# Editing a minibinder against a Maritimibacter DUF1330 protein

The target is a DUF1330 domain-containing protein from Maritimibacter.

Target sequence: MGYEIEMRLWVRPGEDAGFQDYGSRTVAIMARHGARLLDVARPDAVNGPQEILRLRFPSQEAFGAYREDPALAALSDLRARVVKKTEVTA

Starting binder sequence: MYSKEEVERKVRAAIRAINERIKRGEKITFEVLEEIFEDAGLDFAEIKDEDLREFAFEIMYEYFKKNFDPKKGYNLLRMFRLYFAIEKAKNQ

Every structure and binding outcome described here is a computed prediction, not a measurement.

## Round 1: Phe30→Ile/Asn75→Leu/Ile86→Ser

The starting binder is our first template, the best design so far. Its Phe30, in helix 2, lies across target strand residues Leu37 to Val40. In helix 4, Asn75 hydrogen-bonds to the backbone of target Arg42, and Ile86 rests against target Val27, Ala31 and Leu37.

Together, the edits weaken predicted binding, and the template stays. Ile30 reaches only target Leu37, Leu75 meets target Ala41 and Arg42, and Ser86 just grazes target Val27. Binder Tyr74 also loses its hydrogen bond to Arg42. Reduced nonpolar contact may be responsible, but no single edit can be blamed.

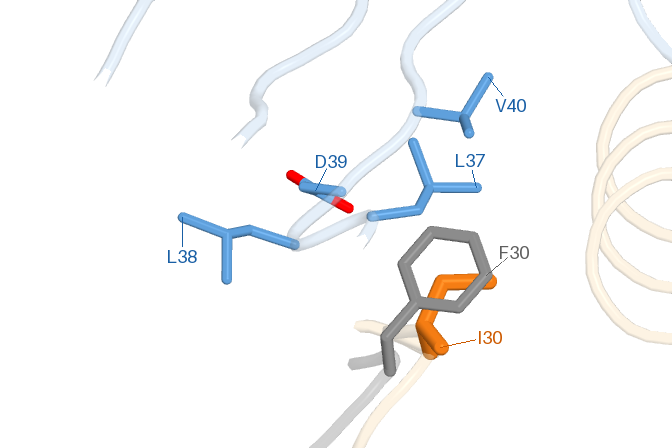
Phe30→Ile, with the old side chain in gray, the new one in orange and target Leu37 to Val40 in blue. These views use one predicted model apiece and draw its polar contacts as dashes; only those that persist from model to model count as bonds in the text.

## Round 2: Ala89→Gly

Binder Ala89, near the end of helix 4, sets its methyl group against target Ala28.

Introduced into the template, the edit produces a loss in predicted binding and is dropped. Gly89 makes no lasting contact with the target. In this template, the methyl may help by touching the target or by steadying the helix.

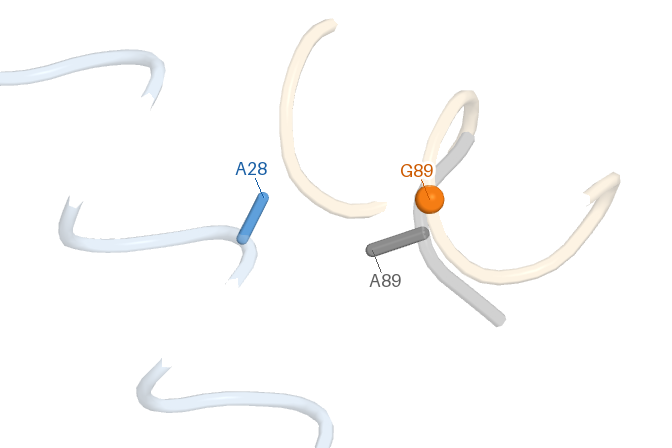
Ala89→Gly beside target Ala28.

## Round 3: Phe30→Ile

Binder Phe30, which covers target Leu37 to Val40, now changes alone.

In the prediction, the edit appears to compromise binding, so Phe30 stays. Ile30 retains only Leu37, and binder Met79 loses target Val40. New helix 4 contacts with target Gln20, Gly23 and Arg42 do not compensate. Isoleucine branches at its beta carbon, next to the backbone, which may suit this helical site poorly.

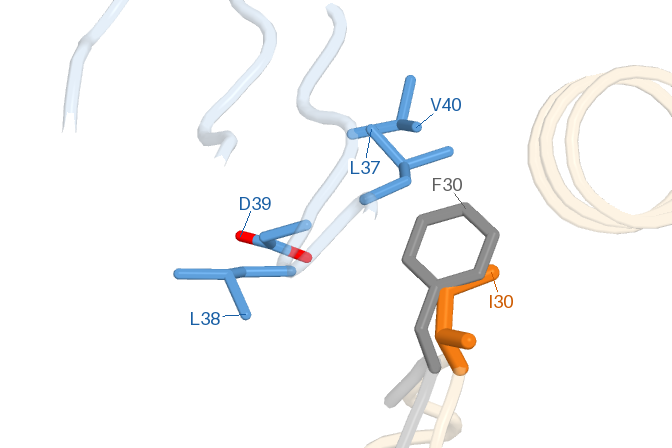
Phe30→Ile facing target Leu37, Leu38, Asp39 and Val40.

## Round 4: Ala85→Met

Binder Ala85, in helix 4, sits against Ser24 on a target helix.

The variant is predicted to bind far less tightly than the template and is discarded. No reliable bound arrangement emerges, so there are no new contacts to read. Plausibly, the helices approach too closely here to admit methionine.

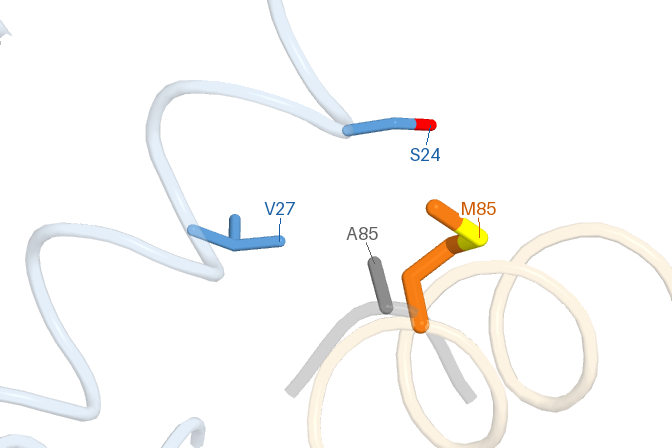
Ala85→Met near target Ser24 and Val27.

## Round 5: Arg53→Phe

Binder Arg53 lies in helix 3 and has no consistent contact with the target.

The edit strengthens predicted binding and enters the template. Phe53 has no regular target partner either, so contacts do not explain the gain. An effect on the binder's own fold is possible.

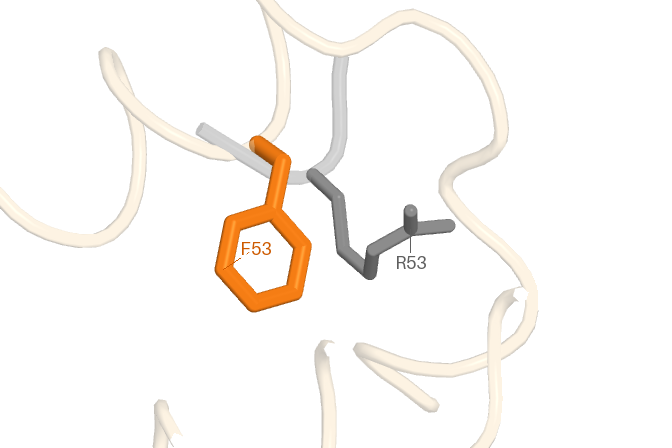
Arg53→Phe, with no target residue near enough to show.

## Round 6: Phe30→Leu/Met79→Ile/Ala85→Thr

Binder Phe30 spans target Leu37 to Val40, while in helix 4, Met79 touches target Val40 and Ala85 touches target Ser24.

Placed in the template, these edits produce a large loss in predicted binding, and none is kept. The binder cannot be placed on the target with confidence. Crowding at position 85 would echo round 4, though either of the other edits could contribute.

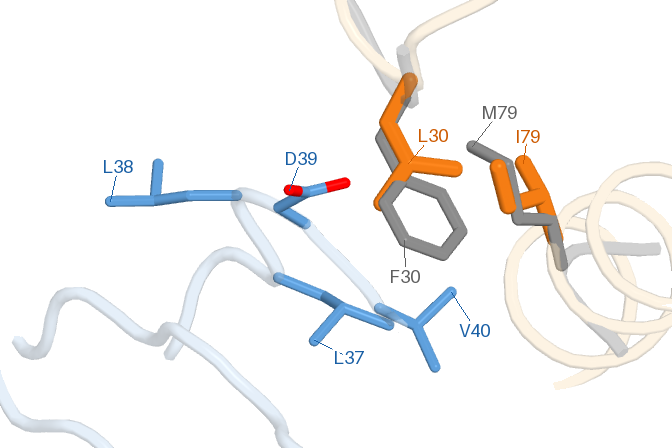
Phe30→Leu/Met79→Ile alongside target Leu37 to Val40.

## Round 7: Tyr74→Glu/Asn75→Leu/Tyr83→Phe

All three positions lie in binder helix 4. In the current template, Tyr74 only brushes target Arg42, Asn75 skims target Val40, Ala41 and Arg42, and Tyr83 has no stable target contact.

The combination appears to boost predicted binding and is carried forward whole. Glu74 forms a salt bridge with Arg42, despite lying near the target's negative Asp16. Leu75 settles against Val40, Ala41 and Arg42, while Phe83 stays off the interface. Charge pairing and fuller nonpolar packing are both plausible benefits, but their shares cannot be separated. Notice that Leu75 was also in the losing combination of round 1.

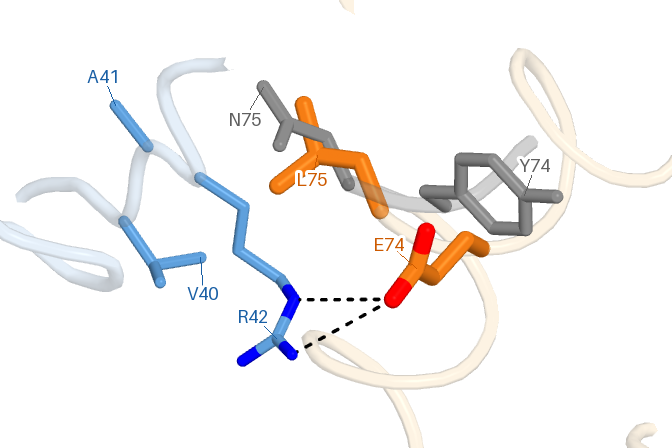
Tyr74→Glu/Asn75→Leu with target Val40, Ala41 and Arg42.

## Round 8: Arg78→Gly

Binder Arg78, in helix 4, forms a salt bridge with target Glu51 and a hydrogen bond to the backbone of target Gln20. It also lies against Gln20 and the target's similarly charged Arg42.

The variant is expected to bind far less tightly than the template, so Arg78 remains. Gly78 scarcely reaches Arg42. Binder Phe30 also loses target Leu38, and binder Leu82 loses target Val40. Arginine's length and charge probably anchor this region, and glycine may loosen the helix as well.

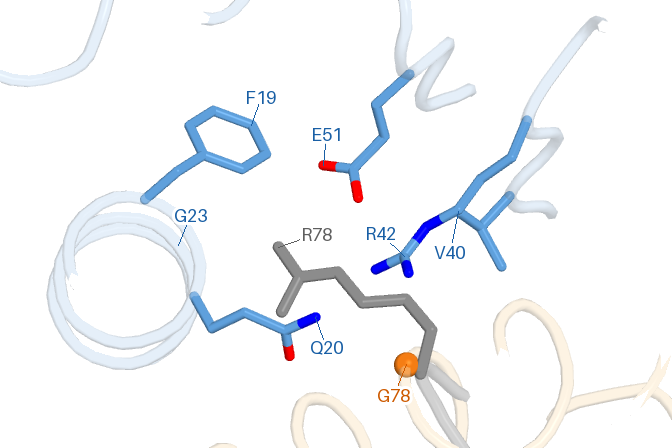
Arg78→Gly among target residues including Gln20, Arg42 and Glu51.

## Round 9: Asp51→Glu

Binder Asp51, in helix 3, makes no persistent target contact.

The edit leaves predicted binding essentially unchanged and is not adopted. The new glutamate also stays clear of the target, so a longer side chain with the same charge probably matters little.

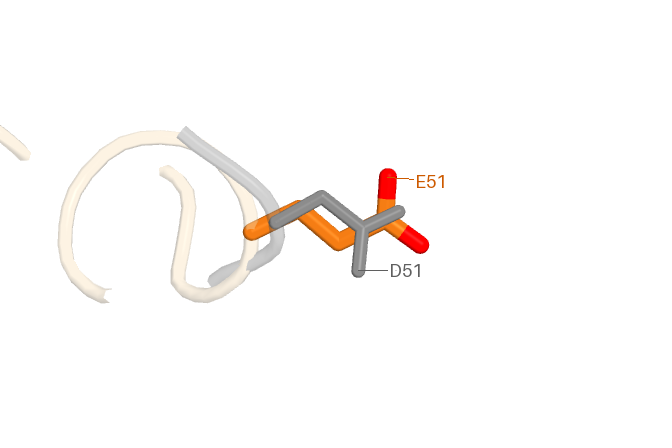
Binder Asp51→Glu, with no target residue close enough to draw.

## Round 10: Ala89→Leu

Binder Ala89 still rests on target Ala28.

Introduced into the template, the edit produces a large loss in modelled binding and is rejected. Leu89 touches more of the target, adding Ala31 and Arg32, so extra contact is no guarantee of improvement. Its bulk may disturb how the end of helix 4 sits.

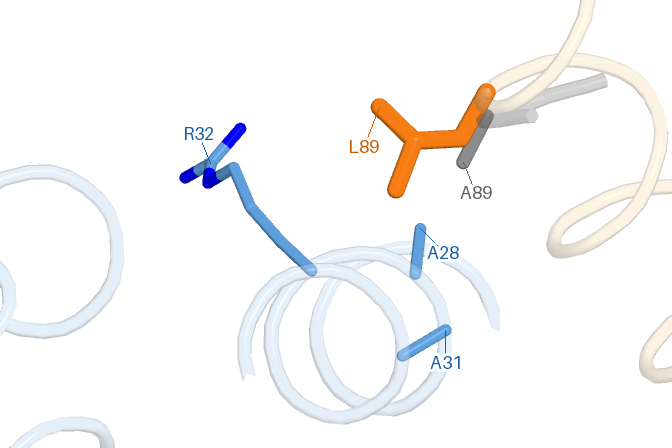
Ala89→Leu opposite target Ala28, Ala31 and Arg32.

## Round 11: Phe30→Asn

The ring of binder Phe30, lying over target Leu37 to Val40, gives way to a small polar amide.

In the prediction, the edit appears roughly neutral, and the template keeps Phe30. Asn30 only grazes Leu37, while binder Glu74 gains packing against target Arg42. The contacts do not readily explain this tolerance, which warns against blaming round 3 solely on the missing ring.

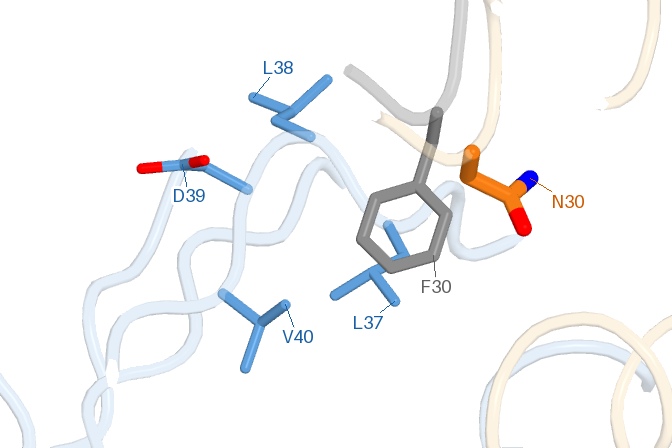
Phe30→Asn next to target Leu37 to Val40.

## Round 12: Leu82→Ile

Binder Leu82, midway along helix 4, nestles among the target's nonpolar Val27, Leu37 and Val40.

The edit greatly weakens predicted binding, so Leu82 stays. Ile82 touches the same residues, leaving the loss unexplained by contacts. Moving the branch toward the backbone may worsen the fit or strain the helix.

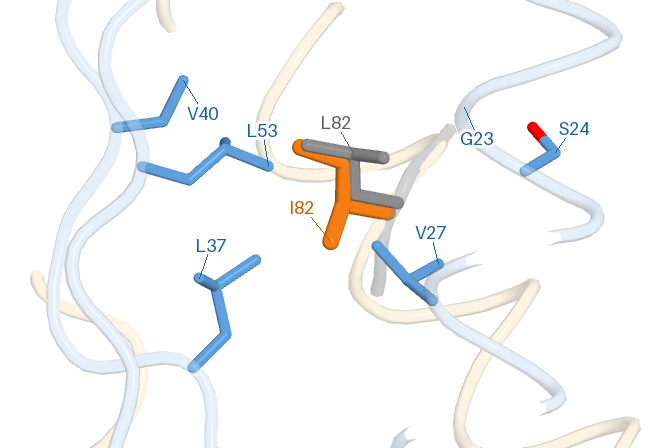
Leu82→Ile among target residues including Val27, Leu37 and Val40.

## Round 13: Ala89→Gly

Binder Ala89, against target Ala28, loses its methyl in a template that now carries the edits from rounds 5 and 7.

This variant is predicted to bind more tightly than the template and replaces it. Gly89 lightly touches target Ala28, Ala31 and Arg32, and binder Ile86 gains target Arg36. Binder Glu74 is no longer close to target Asp16, although binder Lys27 loses its salt bridge to target Asp39 and binder Arg78 its hydrogen bond to target Gln20. Glycine may allow a small repositioning that pays off only in this background. Set beside round 2, this shows that an edit's value depends on the surrounding sequence.

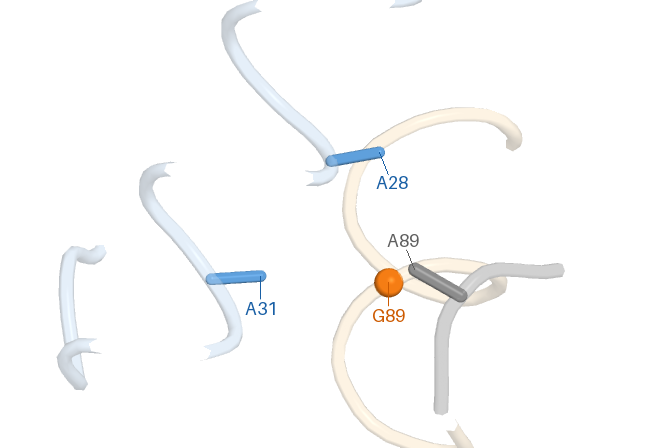
Ala89→Gly beside target Ala28 and Ala31.

## Round 14: Tyr61→Glu/Arg78→Ser/Leu82→Tyr

Binder Tyr61, in helix 3, has no regular target partner. Binder Arg78 pairs with target Glu51 and leans on target Gln20 and Arg42, while binder Leu82 meets target Val27 and Val40.

Added to the template, the edits produce a large loss in predicted binding and are dropped. Glu61 remains off the interface, and Ser78 hydrogen-bonds to Arg42. Tyr82 spreads across target Gly23, Ser24, Val27, Leu37, Val40, Glu51 and Leu53, hydrogen-bonding to Glu51. Binder positions 74 and 78 lose their salt bridges, while binder Lys27 and Lys71 gain bridges to target Asp39 and Asp44, respectively. Rounds 8 and 12 suggest that replacing either Arg78 or Leu82 could be costly.

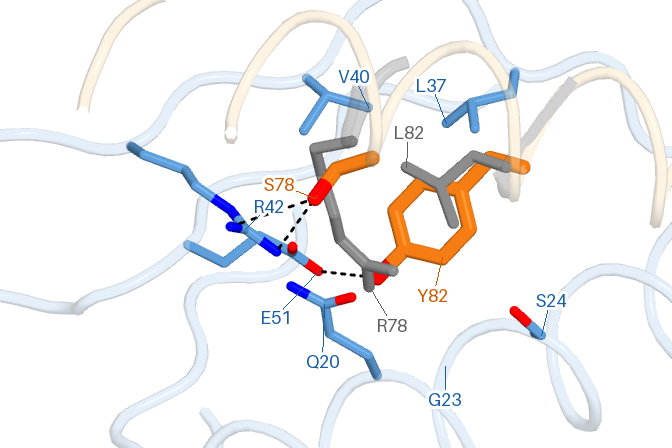
Arg78→Ser/Leu82→Tyr with target residues including Gln20, Val40, Arg42 and Glu51.

## Round 15: Ile86→Ala

Binder Ile86 now contacts target Ala31, Arg36 and Leu37.

The edit appears to boost computed binding and joins the template. Ala86 keeps only Leu37. A small, helix-favoring side chain may let helix 4 seat more comfortably. Serine in round 1 was small too, but it is polar and came with Phe30→Ile, which is unfavorable alone.

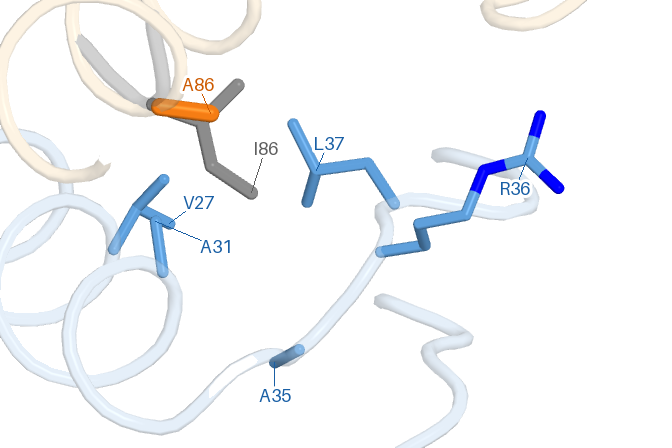
Ile86→Ala near target residues including Ala31, Arg36 and Leu37.

## Round 16: Phe30→Ile

With Ala86 and Gly89 in the binder, its Phe30 still covers target Leu37 to Val40.

The variant is predicted to bind far less tightly than the template and is set aside. Ile30 again touches only Leu37, which binder Ala86 now loses, although binder Arg78 regains its hydrogen bond to the backbone of target Gln20. Since asparagine was tolerated earlier, isoleucine's shape may be the problem, or this template may depend more on the ring.

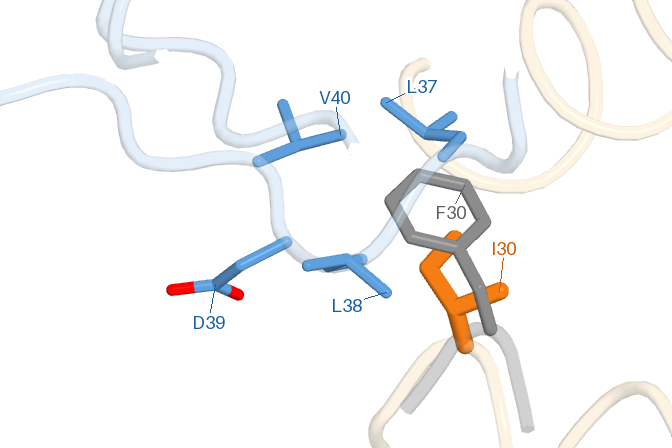
Phe30→Ile against target Leu37 to Val40.

## The final design and what the target wants

The best design comes from round 15 and carries Arg53→Phe/Tyr74→Glu/Asn75→Leu/Tyr83→Phe/Ile86→Ala/Ala89→Gly. It is predicted to bind far better than the start, with a confidently modelled interface.

Final binder sequence: MYSKEEVERKVRAAIRAINERIKRGEKITFEVLEEIFEDAGLDFAEIKDEDLFEFAFEIMYEYFKKNFDPKKGELLLRMFRLFFAAEKGKNQ

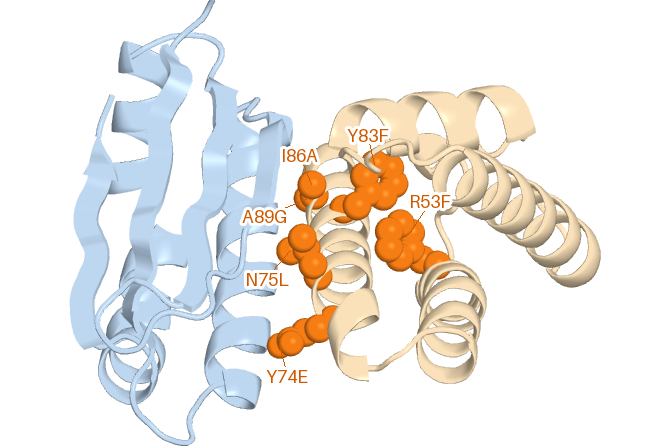
The final complex, with the target pale blue, the binder pale orange and side chains that differ from the start as orange spheres.

The predictions favor a binder whose helix 4 lies against the target's helix and strand, with Arg78 reaching target Glu51 and Leu82 joining Met79 on target Val40. They favor an acidic Glu74 and a nonpolar Leu75 near target Arg42, though that gain was seen only jointly with binder Phe83. Binder Phe30 covers target Leu37 to Val40, although asparagine did about as well in one template. Binder Lys27 and Glu34 form salt bridges with target Asp39 and Arg36, and binder Gln92 hydrogen-bonds to target Arg32, but none of these was tested by editing.

Toward the end of helix 4, the predictions favor small side chains: alanine at 85 and 86, and glycine at 89 once the earlier edits are present. They also favor binder Phe53, away from the interface. They argue against isoleucine at binder positions 30 and 82, against bulky residues at 85 and 89, and against removing the side chain of Arg78.